# Mutating a minibinder against an IrrE N-terminal-like domain

A cysteine sits in a loop at one edge of this binding site, beside strands that carry a phenylalanine, a methionine and two aspartates. The target is an IrrE N-terminal-like domain-containing protein from a Clostridiaceae bacterium, and the binder is a helical miniprotein of 63 residues.

Target sequence: MSRFLELCQYAETRRIDIDYFPLGCLETLSMPVCGANAIAIGPAKIKSAADETYKLAHELGHCEYGGFYNAKSPLDLRGKREYKADVWAVQKILPFAELRSAILNGNREKWELAEHFDLPEDFISFALTYYPERKGYTIDAPEE

Starting binder: MREVAQYLKRVVSRAIRRSPPSEYEQVLRDYRRIGAAIVSMTDDPAVPELVARNDPEFRARTQ

Computed backbone of the complex, before any changes:
Amino acid sequence: MSRFLELCQYAETRRIDIDYFPLGCLETLSMPVCGANAIAIGPAKIKSAADETYKLAHELGHCEYGGFYNAKSPLDLRGKREYKADVWAVQKILPFAELRSAILNGNREKWELAEHFDLPEDFISFALTYYPERKGYTIDAPEE
Amino acid sequence: MREVAQYLKRVVSRAIRRSPPSEYEQVLRDYRRIGAAIVSMTDDPAVPELVARNDPEFRARTQ
């Protein structure tokens, strides 16, 4: 089963609605609605299947970690909430064991990992930075 | 903004269809608050300020 379909099943068990809906200039949106969370993905802004999977995981991260903020929120809080959404996403769709296994099986470059996982290269870059910052993890990145 | 407002109306309508009549008042209260919450999900700085003004008690919560 694809990572995207697994995320859809997860959202169903959590009673999180996923809507494909035109959002104008916004690419995605998640929000607490009537005692339940809803996620909108703007279909015109989806760049690829990899992008779509990332977008869903990221918005689920907002829903699960409660990482909402407003215009009065401090700037560092906004960054923390976006970071937390990506932390949830990476642990969900790119767990360290799977990332490590893919690297050991010969997927060493970011583009190779992105193709292997069908996830955006920028998200692979996030994962390669995130996991070493959690003590005990070693990922051999070829660039610096 | 019109697209986001249309989306909110769709979500609220769905919530009402799913809820028993005894919960409709809560659904409508959430509808008014959720207009404020939509701003916390956008890059437009004017929209967050407008929403925060209308619902100062509803804010993104940290976990």
């Amino acid at each position: 089963m694809s990572r995207f379909l697994e995320l859809c099943q997860y959202a169903e068990t959590r009673r999180i609605d996923i809507d494909y809906f035109p959002l104008g200039c916004l690419e995605t949106l998640s929000m607490p609605v009537c005692g339940a969370n809803a996620i909108a993905i703007g279909p015109a802004k989806i760049k690829s299947a990899a992008d779509e999977t990332y977008k869903l995981a990221h918005e689920l991260g907002h829903c699960e970690y409660g990482g909402f903020y407003n215009a009065k929120s401090p700037l560092d809080l906004r960054g923390k909430r976006e970071y937390k959404a990506d932390v949830w996403a990476v642990q969900k769709i790119l767990p360290f064991a799977e990332l490590r296994s893919a690297i050991l099986n010969g997927n060493r470059e970011k583009w190779e990992l992105a193709e292997h996982f069908d996830l955006p290269e920028d998200f692979i870059s996030f994962a390669l930075t995130y996991y070493p910052e959690r003590k005990g993890y070693t990922i051999d990145a070829p660039e610096e | 903004m019109r697209e986001v407002a249309q989306y909110l109306k769709r979500v609220v309508s769905r919530a009402i269809r799913r809820s028993p009549p005894s919960e409709y008042e809560q659904v409508l209260r959430d509808y008014r608050r959720i207009g404020a919450a939509i701003v916390s999900m956008t890059d437009d700085p004017a929209v967050p300020e407008l929403v925060a003004r209308n619902d100062p008690e509803f804010r993104a919560r940290t976990q």

All structures and outcomes here are computed, with each mutation's effect inferred from modelling rather than measured. Every mutant is made from, and compared with, the best design so far, called the baseline.

## A37->N

Binder A37, in helix 2, has no consistent contact with the target. What does a polar asparagine do here?

Prediction: The mutant scores level with the baseline and is not kept. Its placement on the target is uncertain, so no contacts can be assigned to the asparagine.

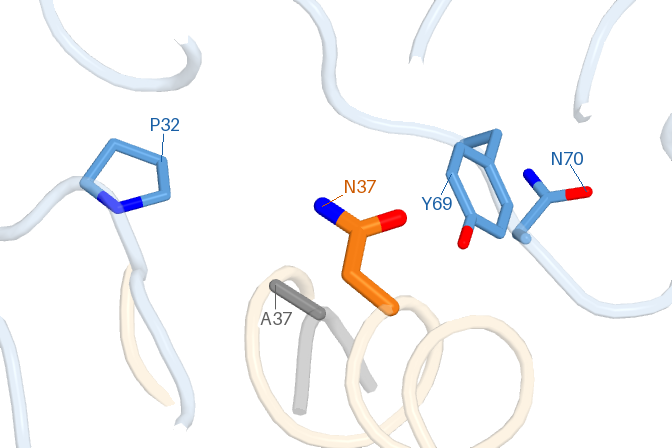
A37->N, with the old side chain in gray, the new one in orange, and target P32, Y69 and N70 in blue. Here and below, any dashes link polar atoms that lie close in one sampled model; only those that persist from model to model count as bonds in the text.

## M41->L

Binder M41, in helix 2, only grazes target T28, L29 and Y69. How does leucine compare?

Prediction: The mutation is computed to be neutral, and methionine stays. Leucine finds no lasting partner. The binder shifts, gaining a salt bridge from its R61 to target E59 but losing packing at target L26, V33 and A71, changes that may cancel out.

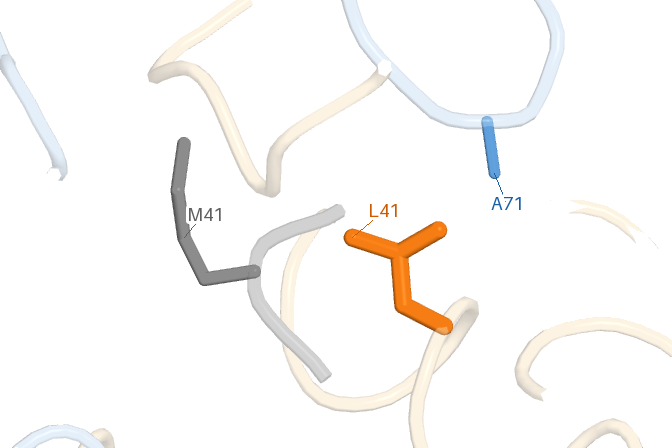
M41->L near target A71, with the old binder overlaid on the new pose.

## Y7->L

Binder Y7, in helix 1, lies against target D19, F21, L29, M31 and A40, and hydrogen-bonds to D19 and the backbone of I39. What happens with leucine?

Prediction: Leucine is predicted to weaken binding and is dropped. No reliable pose emerges. Leucine is hydrophobic, but it probably lacks the reach to fill this site and has no hydroxyl for the hydrogen bonds.

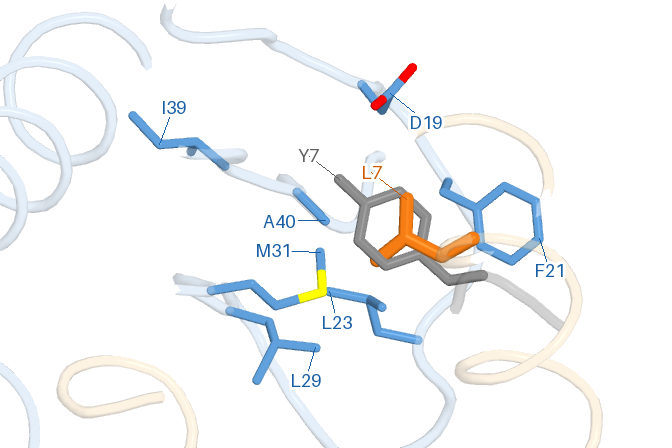
Y7->L among target D19, F21, L29, M31, I39 and A40.

## Y7->R

The same tyrosine bonds to target D19 while resting on F21 and M31. How does a long, positively charged arginine fare?

Prediction: The calculation disfavors it, so Y7 remains. The mutant cannot be placed with confidence. Arginine could in principle pair with D19, but its charge likely suits the nonpolar neighbors poorly.

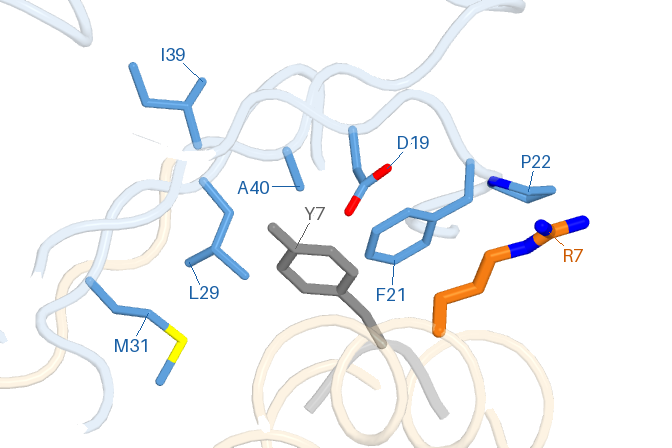
Y7->R among target D19, F21, L29, M31, I39 and A40.

## S13->T, Q26->E and V27->I

Binder S13 in helix 1 and Q26 in helix 2 have no regular target partners, while V27 in helix 2 touches target C34. What comes of changing all three?

Prediction: The combination is computed to be favorable and becomes the baseline. E26 and I27 both contact target C34, while T13 remains unengaged. The binder moves, separating its I34 from target V33 and its T42 from target L26. Fuller packing around the cysteine may explain the gain, but no single mutation can be credited.

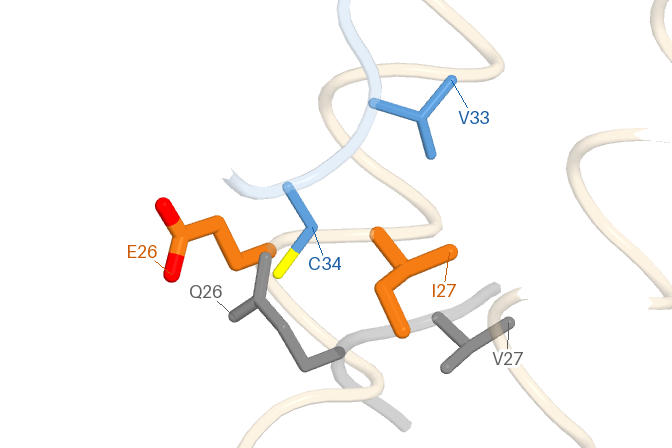
V27->I and Q26->E beside target V33 and C34.

## R14->S

Binder R14, in helix 1, leans on target D17 and forms salt bridges with both D17 and D19. What is the effect of serine?

Prediction: The mutant scores far below the baseline and is discarded. Its pose is unresolved, but a short, neutral serine cannot form either salt bridge, which suggests that this acidic patch needs a positive partner.

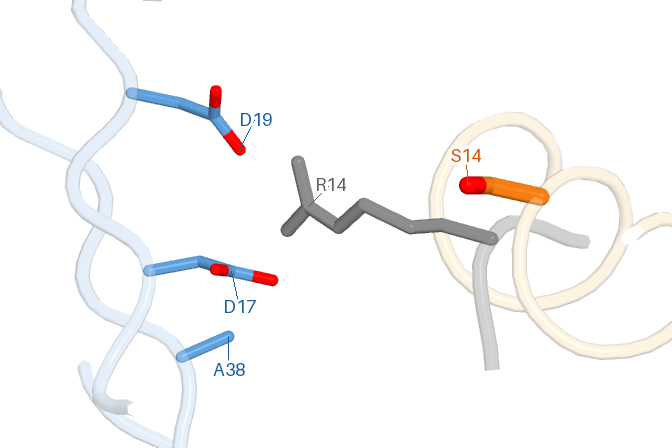
R14->S with target D17, D19 and A38.

## L8->N

Binder L8, in helix 1, rests against target M31. How does asparagine, similar in size but polar, perform?

Prediction: It is predicted to destabilize the complex, and leucine is retained. There is no dependable pose to inspect. An amide beside methionine would plausibly give up water without gaining good hydrogen bonds in return.

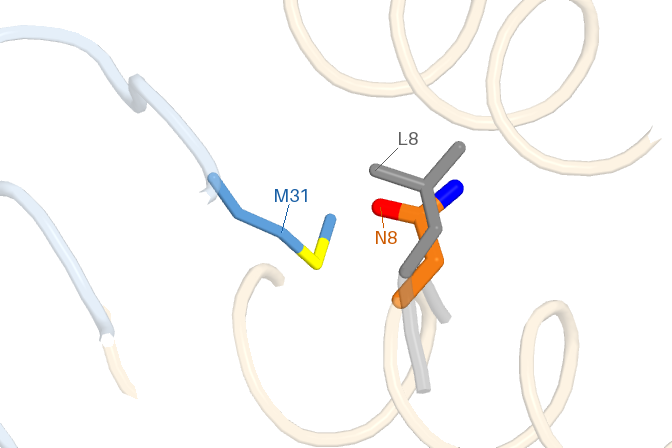
L8->N next to target M31.

## R10->L

In the current baseline, binder R10 in helix 1 touches target F21 and forms a salt bridge with D19. What follows when it becomes leucine?

Prediction: Leucine is favored by the calculation and is carried forward. The pose adjusts, and L10 keeps the F21 contact without the salt bridge. A nonpolar side chain may suit the aromatic ring better, and target D19 still has binder Y7 and R14 as partners.

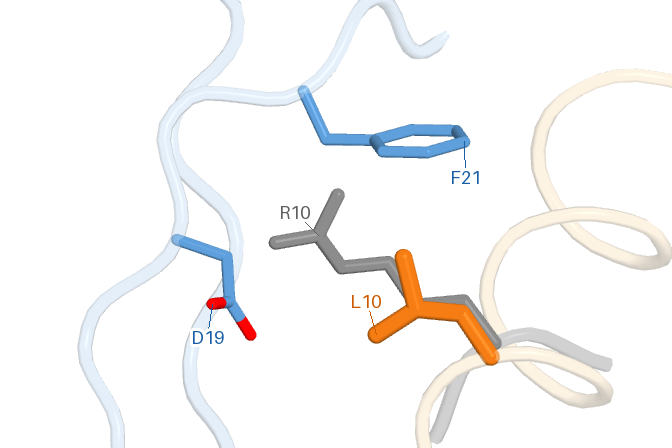
R10->L with target D19 and F21.

## E3->S

Binder E3, early in helix 1, lies along the target loop of P22, L23 and G24. How does the smaller serine do?

Prediction: Serine scores below the baseline, so E3 stays. The binder repositions, and S3 reaches only L23. Glutamate has no salt bridge here, so its advantage may lie in its length.

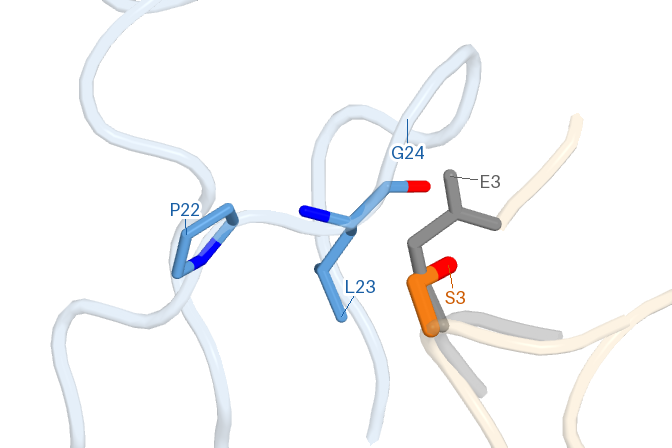
E3->S beside target P22, L23 and G24.

## Y7->V

Binder Y7 now contacts target D19, F21, M31 and A40, with its hydrogen bonds to D19 and the I39 backbone intact. What does valine do?

Prediction: Valine is computed to be strongly unfavorable and is set aside. The modelled binder settles on no clear position. Like leucine, valine lacks both ring and hydroxyl, and its shorter reach and lower helix propensity may add to the cost.

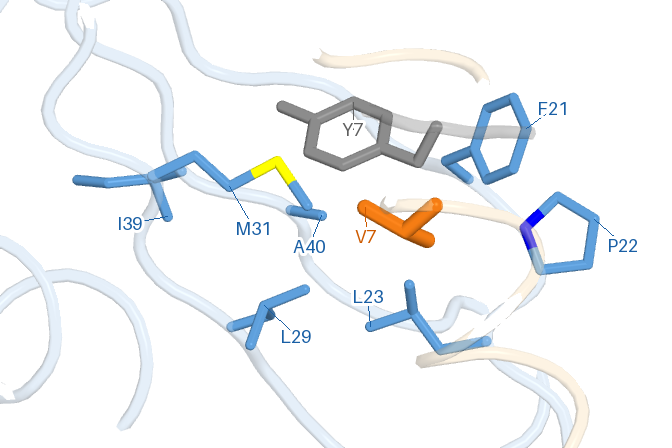
Y7->V overlaid on the earlier design's pose, with target F21, L29, M31, I39 and A40.

## E3->T

Binder E3 still spans target P22, L23 and G24. What happens with threonine, which carries a methyl group beside its hydroxyl?

Prediction: Binding is predicted to weaken, and glutamate is kept. The mutant's contacts are uncertain, but the result agrees with serine's: a short, neutral side chain seems to serve this loop less well.

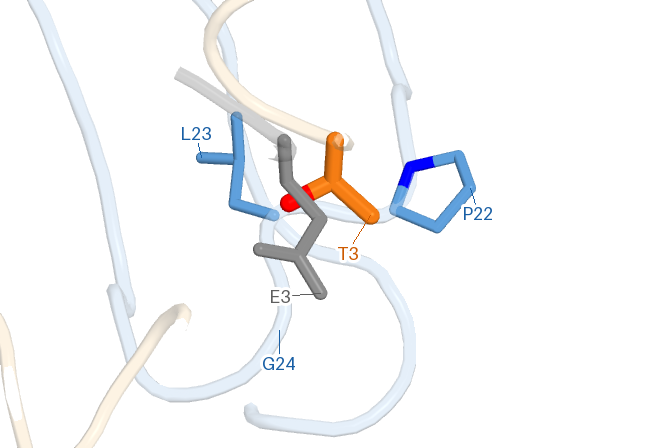
E3->T beside target P22, L23 and G24.

## D30->N

Binder D30, in helix 2, touches target V33 and hydrogen-bonds to the backbone of C34. How does its uncharged counterpart compare?

Prediction: Asparagine is disfavored by the calculation, leaving D30 in place. In a shifted pose, N30 merely brushes C34. The carboxylate is probably the better acceptor for a backbone NH in this loop.

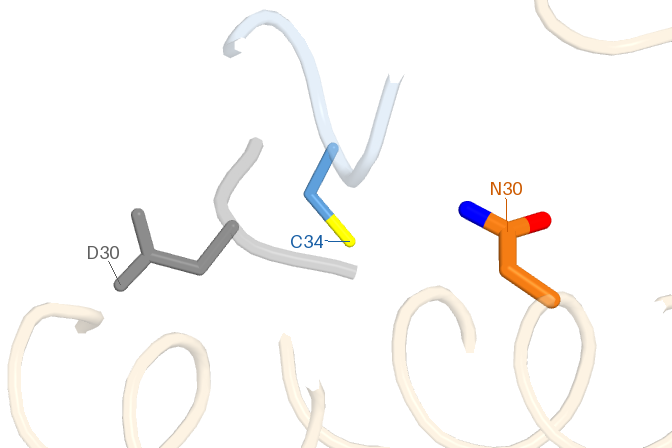
D30->N near target C34, with the old binder overlaid on the new pose.

## K9->Y

Binder K9, in helix 1, makes no sustained contact with the target. What is the effect of tyrosine?

Prediction: The mutant scores far above the baseline and replaces it. Y9 has no steady partner on the target either, but the pose changes and binder V12 now meets target V33. The effect may be indirect, and the contacts do not account for its size.

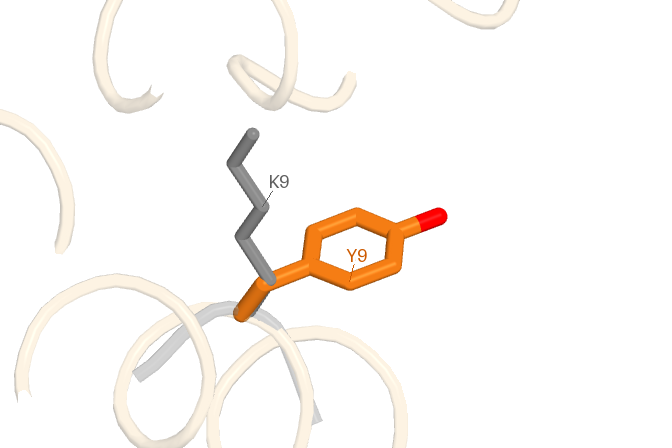
K9->Y, with no target residue close enough to be drawn.

## Y7->F, E26->H and D30->W

Binder Y7 hydrogen-bonds to target D19 and the I39 backbone. Binder E26 touches target C34, and binder D30 contacts V33 and bonds to the C34 backbone. How do three aromatic replacements fare together?

Prediction: They are predicted to destabilize the complex greatly, and none is kept. F7 nestles among target D19, F21, L29, M31, A38, I39 and A40, H26 stays on C34, and W30 lies against P32. The hydrogen bonds from positions 7 and 30 vanish, binder V11 and I34 lose target M31, and binder V12 loses V33. The missing bonds are a plausible cause, although the mutations' effects cannot be separated.

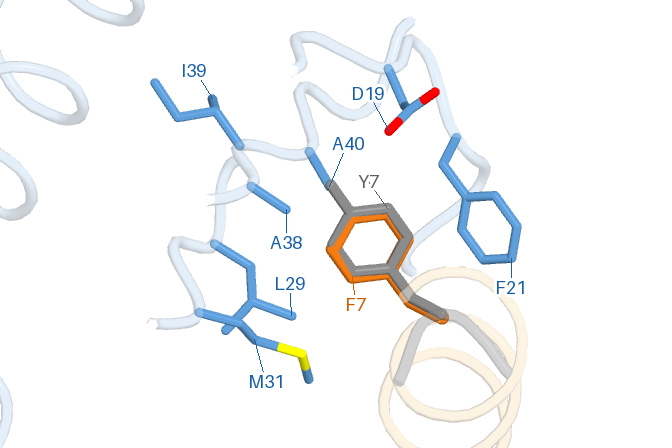
Y7->F among target D19, F21, L29, M31, A38, I39 and A40.

## P56->R

Binder P56, in helix 3, has no persistent target contact. What does arginine do there?

Prediction: Arginine is predicted to stabilize the complex and joins the baseline. R56 gains no steady contact, so the interface offers no explanation. Replacing a proline may help the binder's own helix.

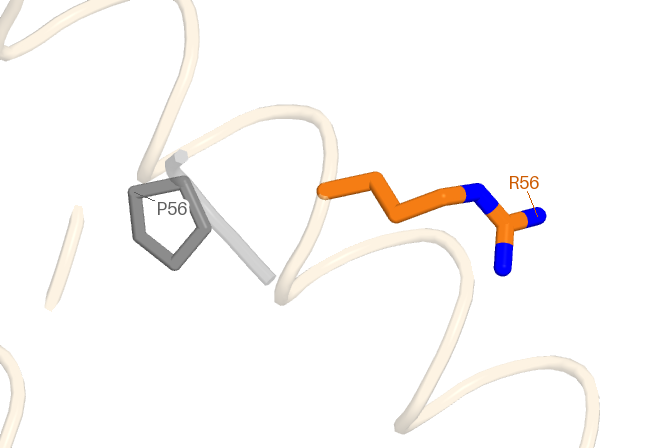
P56->R, with the old binder overlaid on the new pose and no target residue near enough to be drawn.

## S40->G

Binder S40, in helix 2, touches target Y69 in the starting design but has no regular partner in this baseline. What happens with glycine?

Prediction: The calculation favors neither residue, so serine stays. G40 is likewise unengaged, consistent with a position that now adds little to the interface.

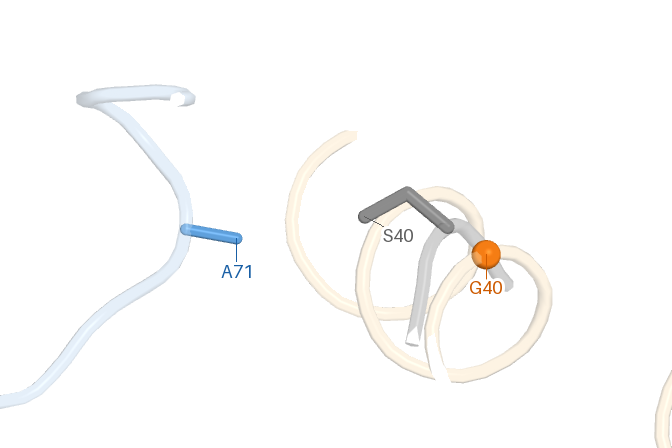
S40->G near target A71.

## The resulting design

The best design overall carries K9->Y, R10->L, S13->T, Q26->E, V27->I and P56->R. It scores far above the starting binder, and its interface is predicted with confidence.

Final binder: MREVAQYLYLVVTRAIRRSPPSEYEEILRDYRRIGAAIVSMTDDPAVPELVARNDREFRARTQ

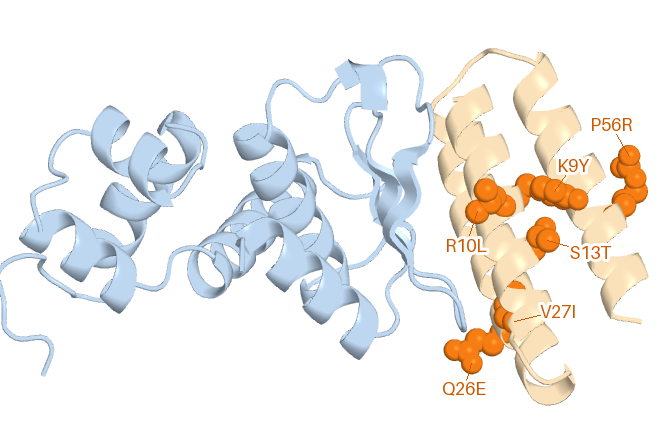
The whole final complex, with the target in pale blue, the binder in pale orange and the side chains that differ from the start as orange spheres.

## What this target wants from a binder

The predictions favor an interface built around binder helix 1. They prefer tyrosine at position 7, where the ring meets target F21, M31 and A40 and the hydroxyl can bond to D19 and the I39 backbone. Position 14 calls for a long, positive side chain facing target D17 and D19, with binder R18 also pairing with D17. Leucines at positions 8 and 10 suit target M31 and F21 respectively, and glutamate at position 3 suits the loop around target L23.

On helix 2, the favored arrangement surrounds target C34 with binder E23, E26 and I27, while D30 bonds to the cysteine's backbone. Binder Y9 and R56 are favored without steady target contacts, so positions outside the interface deserve attention too.

The predictions argue against aliphatic or positively charged replacements for binder Y7, short neutral residues at positions 3 and 14, a polar residue at position 8, and loss of the carboxylate at position 30.